# Ranking nanobody mutants against a DUF6950 protein

The target is a DUF6950 domain-containing protein from Alphaproteobacteria: MSELIRRAEATRRTINKYRARPFDWKTRSTCIHMARSHLRNMGHKPPSVPDFRSAVGARRALAKTGFDSLTALLDSLLPRIAPAEMLVGDIAILPGDEGMEGIVISAGGKLIGYNEDAPDGVKPLMALVPLPAAWRA

The starting binder is a 118-residue nanobody: QWQLVESGGGLVQAGGSLRLSCTASGFTVRKYATGWYRQTAGNEREWVAFIFSDGRILYADSVKGRFTISRDNAKNTVYLQMNSLKPEDTAVYYCATTRSQFRFGNSWGQGTPVTVSS

A model of the two together, with the target as the first chain:
Amino acid sequence: MSELIRRAEATRRTINKYRARPFDWKTRSTCIHMARSHLRNMGHKPPSVPDFRSAVGARRALAKTGFDSLTALLDSLLPRIAPAEMLVGDIAILPGDEGMEGIVISAGGKLIGYNEDAPDGVKPLMALVPLPAAWRA
Amino acid sequence: QWQLVESGGGLVQAGGSLRLSCTASGFTVRKYATGWYRQTAGNEREWVAFIFSDGRILYADSVKGRFTISRDNAKNTVYLQMNSLKPEDTAVYYCATTRSQFRFGNSWGQGTPVTVSS
Repeated sequence: MSELIRRAEATRRTINKYRARPFDWKTRSTCIHMARSHLRNMGHKPPSVPDFRSAVGARRALAKTGFDSLTALLDSLLPRIAPAEMLVGDIAILPGDEGMEGIVISAGGKLIGYNEDAPDGVKPLMALVPLPAAWRA
Repeated sequence: QWQLVESGGGLVQAGGSLRLSCTASGFTVRKYATGWYRQTAGNEREWVAFIFSDGRILYADSVKGRFTISRDNAKNTVYLQMNSLKPEDTAVYYCATTRSQFRFGNSWGQGTPVTVSS
């Protein structure tokens, strides 16, 4: 099975799980939870997600790990790549405040993630967004 | 309520310059990634330049070396200095800021039209 097919199948599994899960801290359906689930689908062994119930709680939990941002955390887990080099299943960060960045997954020429304007689950992001950082997942 | 108001658009000849301004209210531009997009008729918006809270700057390849983004935190304003303008730069220019708290979300201005005549 080609590596690209394996990456596409893992990515589809992640999207299927989260496309019907609204963004919600209490049900652990956020970009952070999606990212961890995706890394496991891709064959990684990421750390468990702490039990935080809010954006502030998530930032505090991140700080307790010694990282000031999700970018820094992802640097510790995965190789950094240029966003232009992303393959299906790779992970990128949206522009945002440190410690509150959004995480998105590449689905072959488009990005999948949570959007404030589409609350019912992860969706393709329709707007072109500058990506500050990306990683080989 | 977060608001962004663009100004400075207009008609200019090729090779000319314009400076666009984007003044924010309801939030501080120092804390949120803010940038410029543009849209031609019948096409999707494309990003042009972005300045992050930490001061990092990104430009689209089509404008590098000609456009400069800057921020004045005291005036809560982001600027786009557009030099060496080309007819291809004709578009409605939008200011936008990300509301990123672990997800995608932009607040948009109304847009300011820029026309570059040959």

The site consists mostly of target loops. Phe23, Trp25 and Met100 join the helical residues Cys31, Ile32, Ala55 and Leu70 in a hydrophobic cluster, which meets binder Phe102 in CDR3. The target also presents acidic side chains, including Asp97, Glu98 and Glu116, and a nonpolar surface formed by Leu94, Pro95 and the stretch from Leu125 to Pro132.

Numbering runs sequentially along each chain, without an antibody scheme. All structures and changes in binding here come from computation, not measurement. Each mutant is built on and compared with the best design so far, called the incumbent.

## 1. Q101V

When Q101V is modeled, the complex is strongly destabilized. Binder Gln101, in CDR3, rests against target Met100, but the valine mutant has no reliable pose from which to read new contacts. A shorter, β-branched side chain may fit this loop poorly. The starting design remains the incumbent.

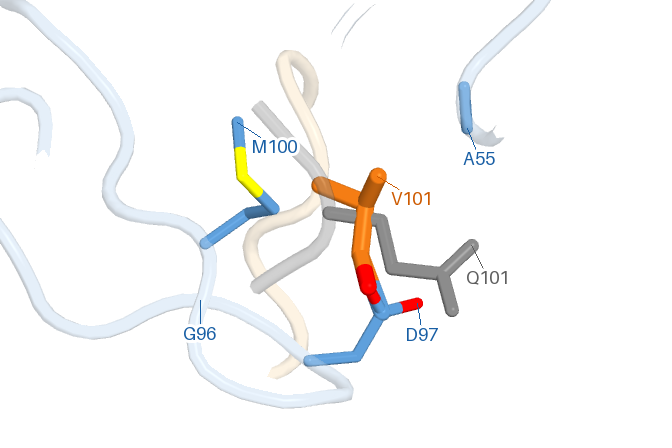
Q101V near target Ala55, Asp97 and Met100, with the old side chain in gray, the new one in orange and target residues in blue. Dashes in these pictures mark polar contacts in a single prediction; the text counts only contacts that most of the models share.

## 2. Y32F/F102M/R103K

Swapping in Y32F/F102M/R103K is predicted to leave a far weaker binder. In the incumbent, CDR1 Tyr32 lies against target Asp97, binder Phe102 occupies the hydrophobic cluster, and binder Arg103 leans on target Phe23, Tyr114 and Glu116. The mutant cannot be placed with confidence and is dropped. Losing the ring at 102 is a plausible cause, but the mutations cannot be judged separately.

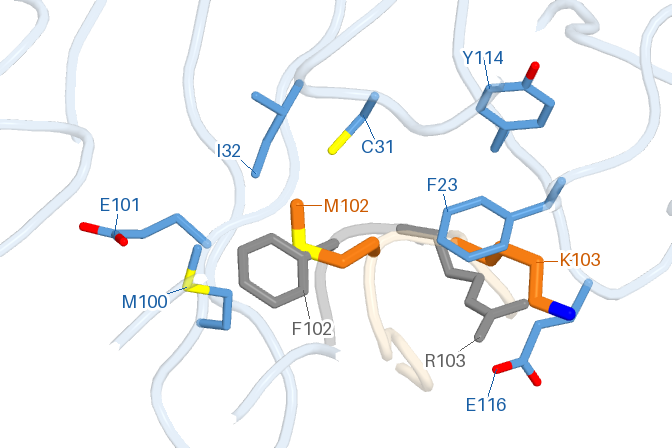
F102M and R103K with target Phe23, Cys31, Ile32, Met100, Tyr114 and Glu116.

## 3. S100F

With S100F, the modeled nanobody appears to bind far less tightly. CDR3 Ser100 hydrogen-bonds to the target backbone at Pro95 and Gly102. A phenyl ring cannot make such bonds and is probably too bulky here, although the mutant's pose is too uncertain to confirm this. The incumbent stands.

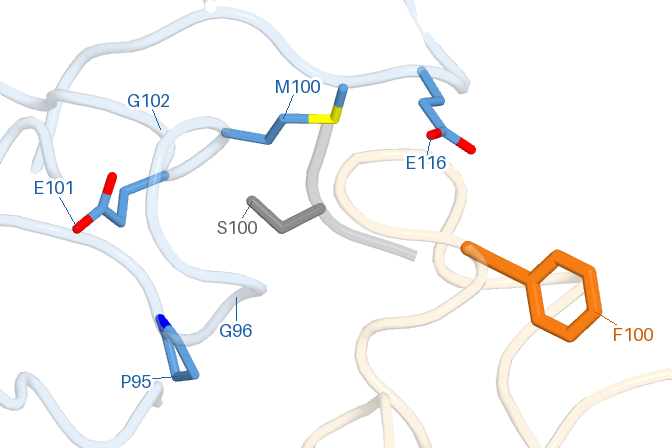
S100F overlaid on the incumbent's pose, with target Pro95, Gly96, Gly102 and Glu116.

## 4. F50Y/F52W/Q101F

Modeling F50Y/F52W/Q101F greatly destabilizes the complex. In the incumbent's CDR2, Phe50 covers target Pro130, and Phe52 meets target Pro95 and Pro132. The mutations enlarge both side chains and replace the glutamine beside target Met100 with a ring. Crowding is possible, but no dependable pose emerges and no single mutation can be blamed. None is kept.

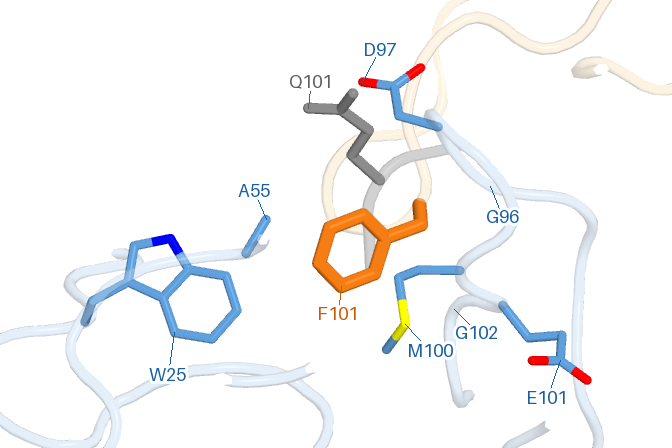
Q101F with target Trp25, Ala55, Asp97 and Met100.

## 5. Q101I

Introducing Q101I is expected to make the nanobody a much weaker binder. Isoleucine might seem a natural partner for target Met100, yet the glutamine's contact gives way to an uncertain pose. Isoleucine and valine both branch near the backbone and lack an amide, so either shape or polarity could matter. Gln101 stays in the binder.

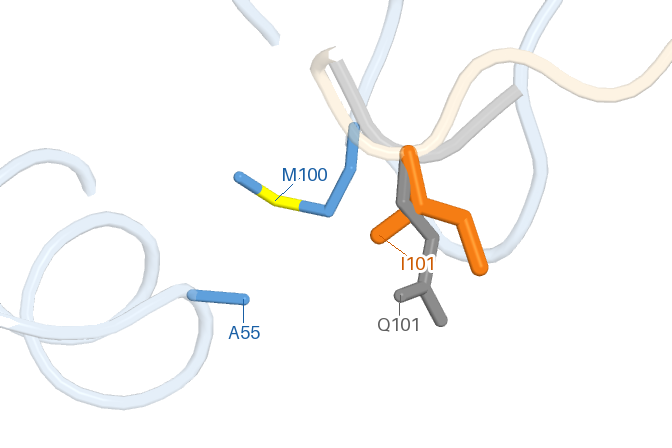
Q101I beside target Ala55 and Met100.

## 6. F102H

With F102H, predicted binding is far looser. Binder Phe102 nestles among target Phe23, Trp25, Ile32 and their neighbors, while its backbone hydrogen-bonds to that of target Met100. Histidine keeps a flat ring, but its polar nitrogens probably suit these surroundings badly. The mutant lacks a trustworthy pose and is set aside.

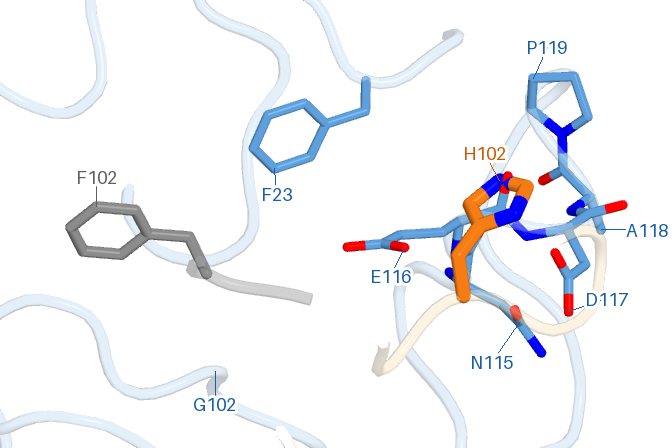
F102H overlaid on the incumbent's pose, with target Phe23, Asn115, Glu116 and Asp117.

## 7. R56I

When R56I is modeled, the complex loses much of its stability. CDR2 Arg56 only grazes target Pro132, yet the isoleucine mutant cannot be positioned reliably. So slight a contact does not explain so large a loss. The incumbent is unchanged.

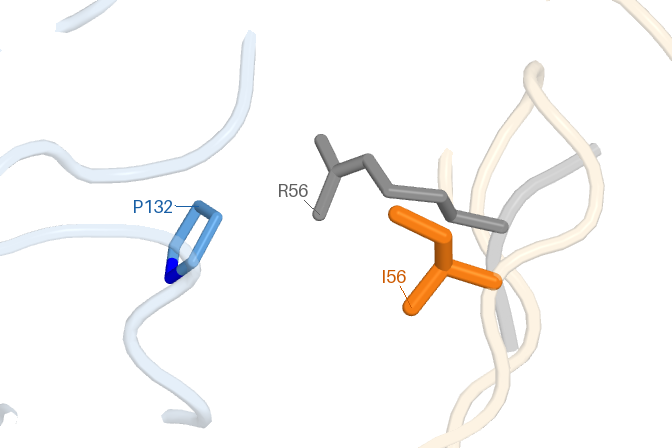
R56I beside target Pro132.

## 8. F102T

Swapping in F102T leaves a far weaker binder in the prediction. Threonine is small and polar, and presumably cannot replace the phenyl ring's broad contact with the target's hydrophobic cluster. Its own contacts are unresolved, and the starting design is still the incumbent.

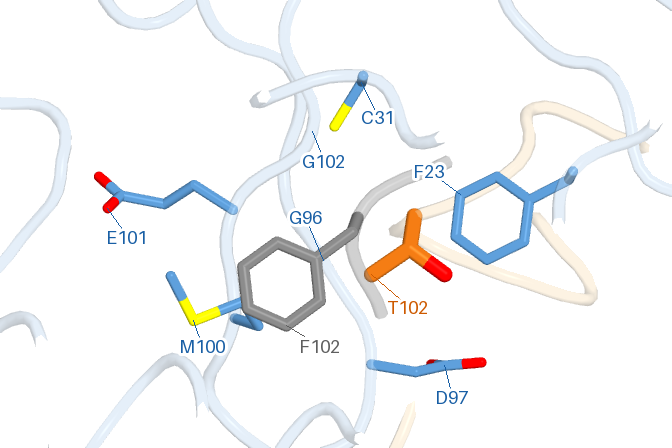
F102T with target Phe23, Cys31 and Met100.

## 9. S100D

With S100D, the nanobody is predicted to bind much less tightly. Serine's hydroxyl can donate a hydrogen bond to the target backbone, whereas charged aspartate cannot, and target Glu101 and Glu116 may repel it. Without a credible pose, this remains an inference. The mutation is discarded.

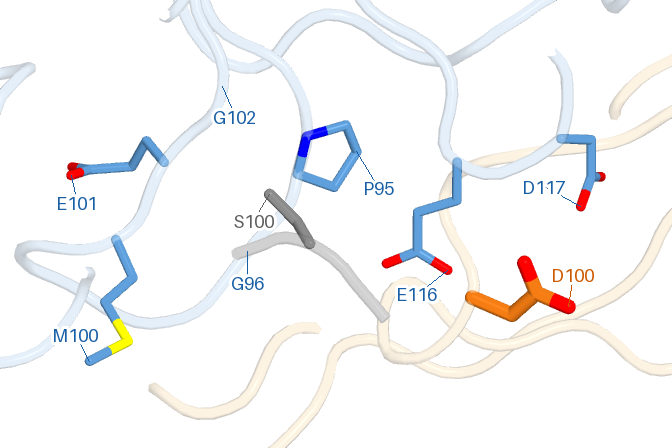
S100D overlaid on the incumbent's pose, with target Pro95, Glu101, Gly102 and Glu116.

## 10. N106L

When N106L is modeled, the complex is strongly stabilized. CDR3 Asn106 has no consistent target contact, and leucine only brushes target Ala127. Elsewhere, framework Trp47 gains contact with target Val129, while binder Ser100 loses its hydrogen bond to target Gly102.

These modest changes do not account for the size of the gain. Leucine may help CDR3 settle beside the target's nonpolar stretch. This mutant becomes the incumbent.

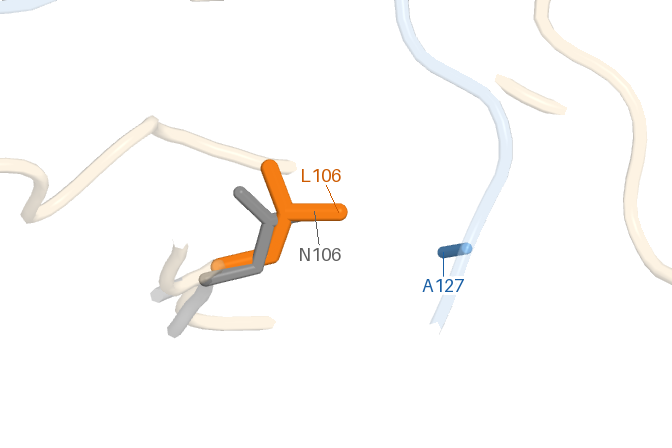
N106L beside target Ala127.

## 11. L58F

Adding L58F is predicted to make the nanobody a stronger binder. CDR2 Leu58 skims target Pro130 and Leu131, whereas phenylalanine sits firmly against Pro130. Binder Trp47 also picks up target Leu128. Aromatic faces pair well with proline rings, which likely explains the gain. The incumbent now carries L58F/N106L.

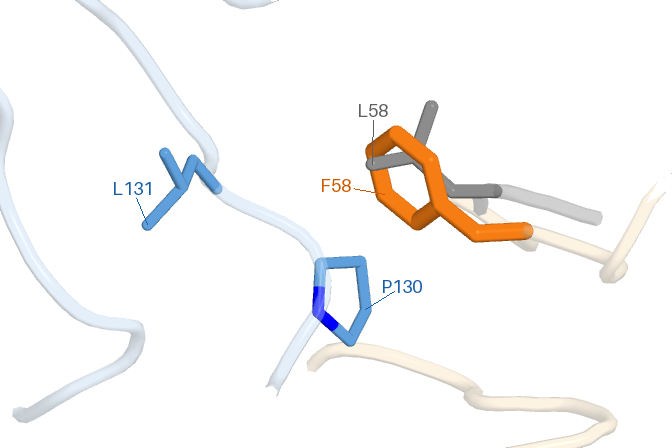
L58F with target Pro130 and Leu131.

## 12. A33M

With A33M, the modeled nanobody appears to hold the target far less tightly. CDR1 Ala33 touches target Pro95, and methionine keeps that contact while reaching target Val129. The contacts alone do not explain the loss, but the longer side chain may crowd a snug space. Added contact need not mean a better fit, and alanine stays.

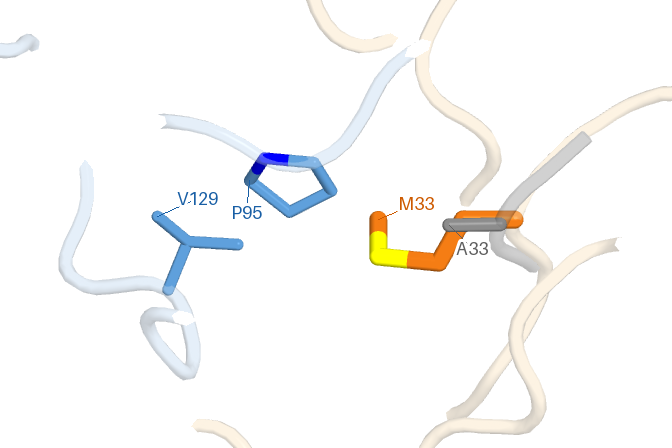
A33M with target Pro95 and Val129.

## 13. R103M

Modeling R103M destabilizes the complex. Like the CDR3 arginine, methionine lies against target Phe23, Tyr114 and Glu116, and binder Phe102 even regains a contact with target Leu70. Since the partners are preserved, the loss may reflect removing a positive charge beside acidic target Glu116. The incumbent keeps Arg103.

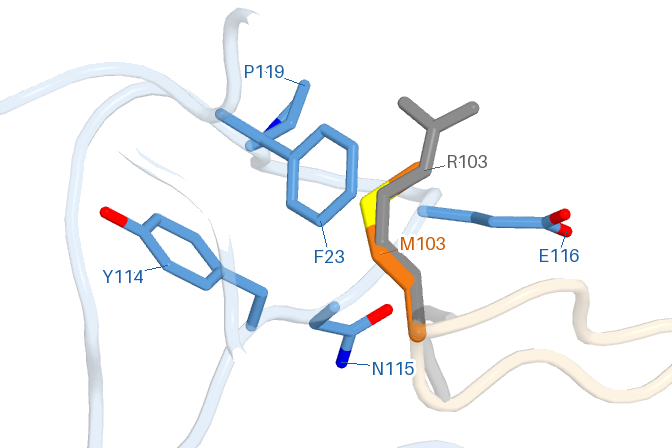
R103M with target Phe23, Tyr114 and Glu116.

## 14. F102G

Swapping in F102G is expected to leave a weaker binder. The ring's packing and the backbone hydrogen bond to target Met100 disappear, leaving glancing contacts with target Phe23, Cys31, Glu101 and Tyr114. Binder Gln101 also loses target Met100, and binder Phe104 loses target Met126 and Ala127.

Binder Tyr32 and Arg103 gain contacts with target Asp97 and Asn115, respectively, but these apparently cannot compensate, and the mutation is rejected. The drop is milder than for histidine or threonine, though the different incumbent prevents a direct comparison.

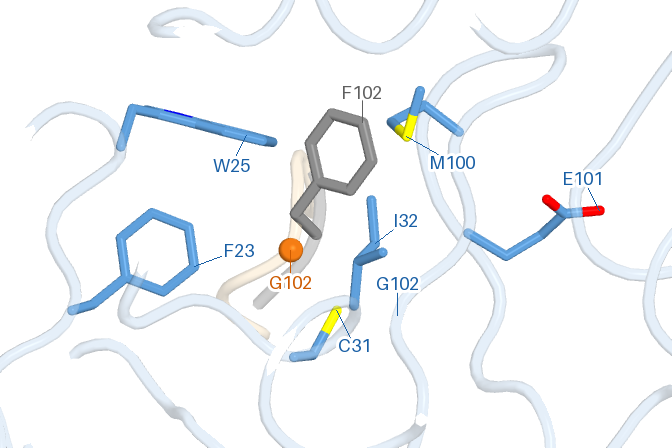
F102G with target Phe23, Trp25, Cys31, Ile32 and Met100.

## 15. F52L/T98F/S100G

With F52L/T98F/S100G, the nanobody is predicted to bind more tightly. CDR3 Thr98 hardly reaches target Pro95, whereas phenylalanine spreads over target Leu94, Pro95, Gly96 and Val129. In CDR2, Leu52 keeps target Pro95 and Pro132 but gives up Pro130. Binder Gly100 retains serine's light touch on target Glu116 and grazes target Gly96. Binder Phe102 gains target Leu70, while binder Phe104 loses target Leu94.

The new ring may supply the gain while the smaller residues make room, but no mutant isolates these effects. All three mutations are kept.

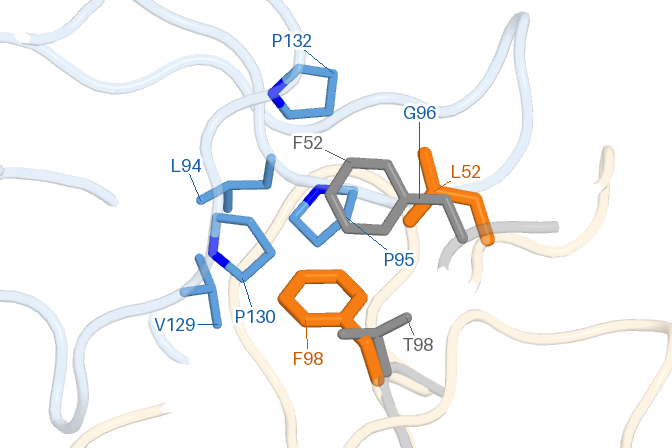
T98F and F52L with target Leu94, Pro95, Gly96, Val129, Pro130 and Pro132.

## The final design

The best design carries F52L/L58F/T98F/S100G/N106L. Its interface is modeled with confidence, and its predicted binding is far better than that of the start.

Its sequence is: QWQLVESGGGLVQAGGSLRLSCTASGFTVRKYATGWYRQTAGNEREWVAFILSDGRIFYADSVKGRFTISRDNAKNTVYLQMNSLKPEDTAVYYCATFRGQFRFGLSWGQGTPVTVSS

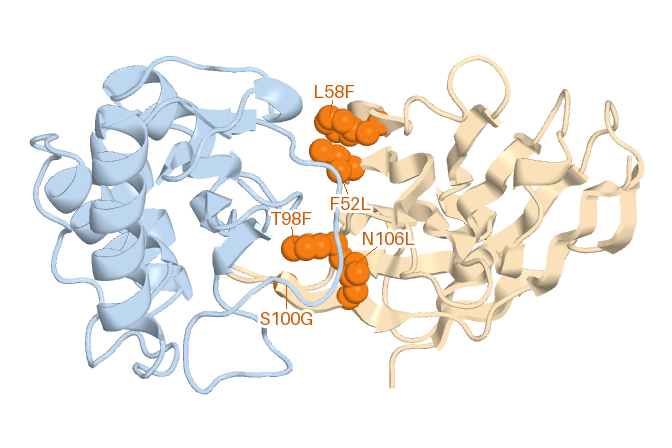
The final complex, with the target in pale blue, the binder in pale orange and side chains that differ from the start as orange spheres.

## What this target wants from a binder

The predictions favor an interface centered on CDR3, with Phe102 filling the target's hydrophobic cluster. They prefer glutamine at binder position 101 and a long, positive arginine at 103. Binder Phe104 pairs its backbone with target Tyr114 and Glu116, and binder Arg99 forms salt bridges with target Glu116 and Asp117, though neither position is varied here.

Along the target's proline-rich surface, the predictions favor nonpolar partners: Phe58 joining Trp47 and Phe50 at target Pro130, Leu106 near target Ala127, and Phe98 over target Pro95 when combined with Leu52 and Gly100. Small side chains fare best at binder positions 33 and 100.

The predictions disfavor smaller or polar replacements for binder Phe102, β-branched hydrophobic residues at 101, bulk at 33, bulk or negative charge at 100, and nonpolar replacements for Arg56 or Arg103.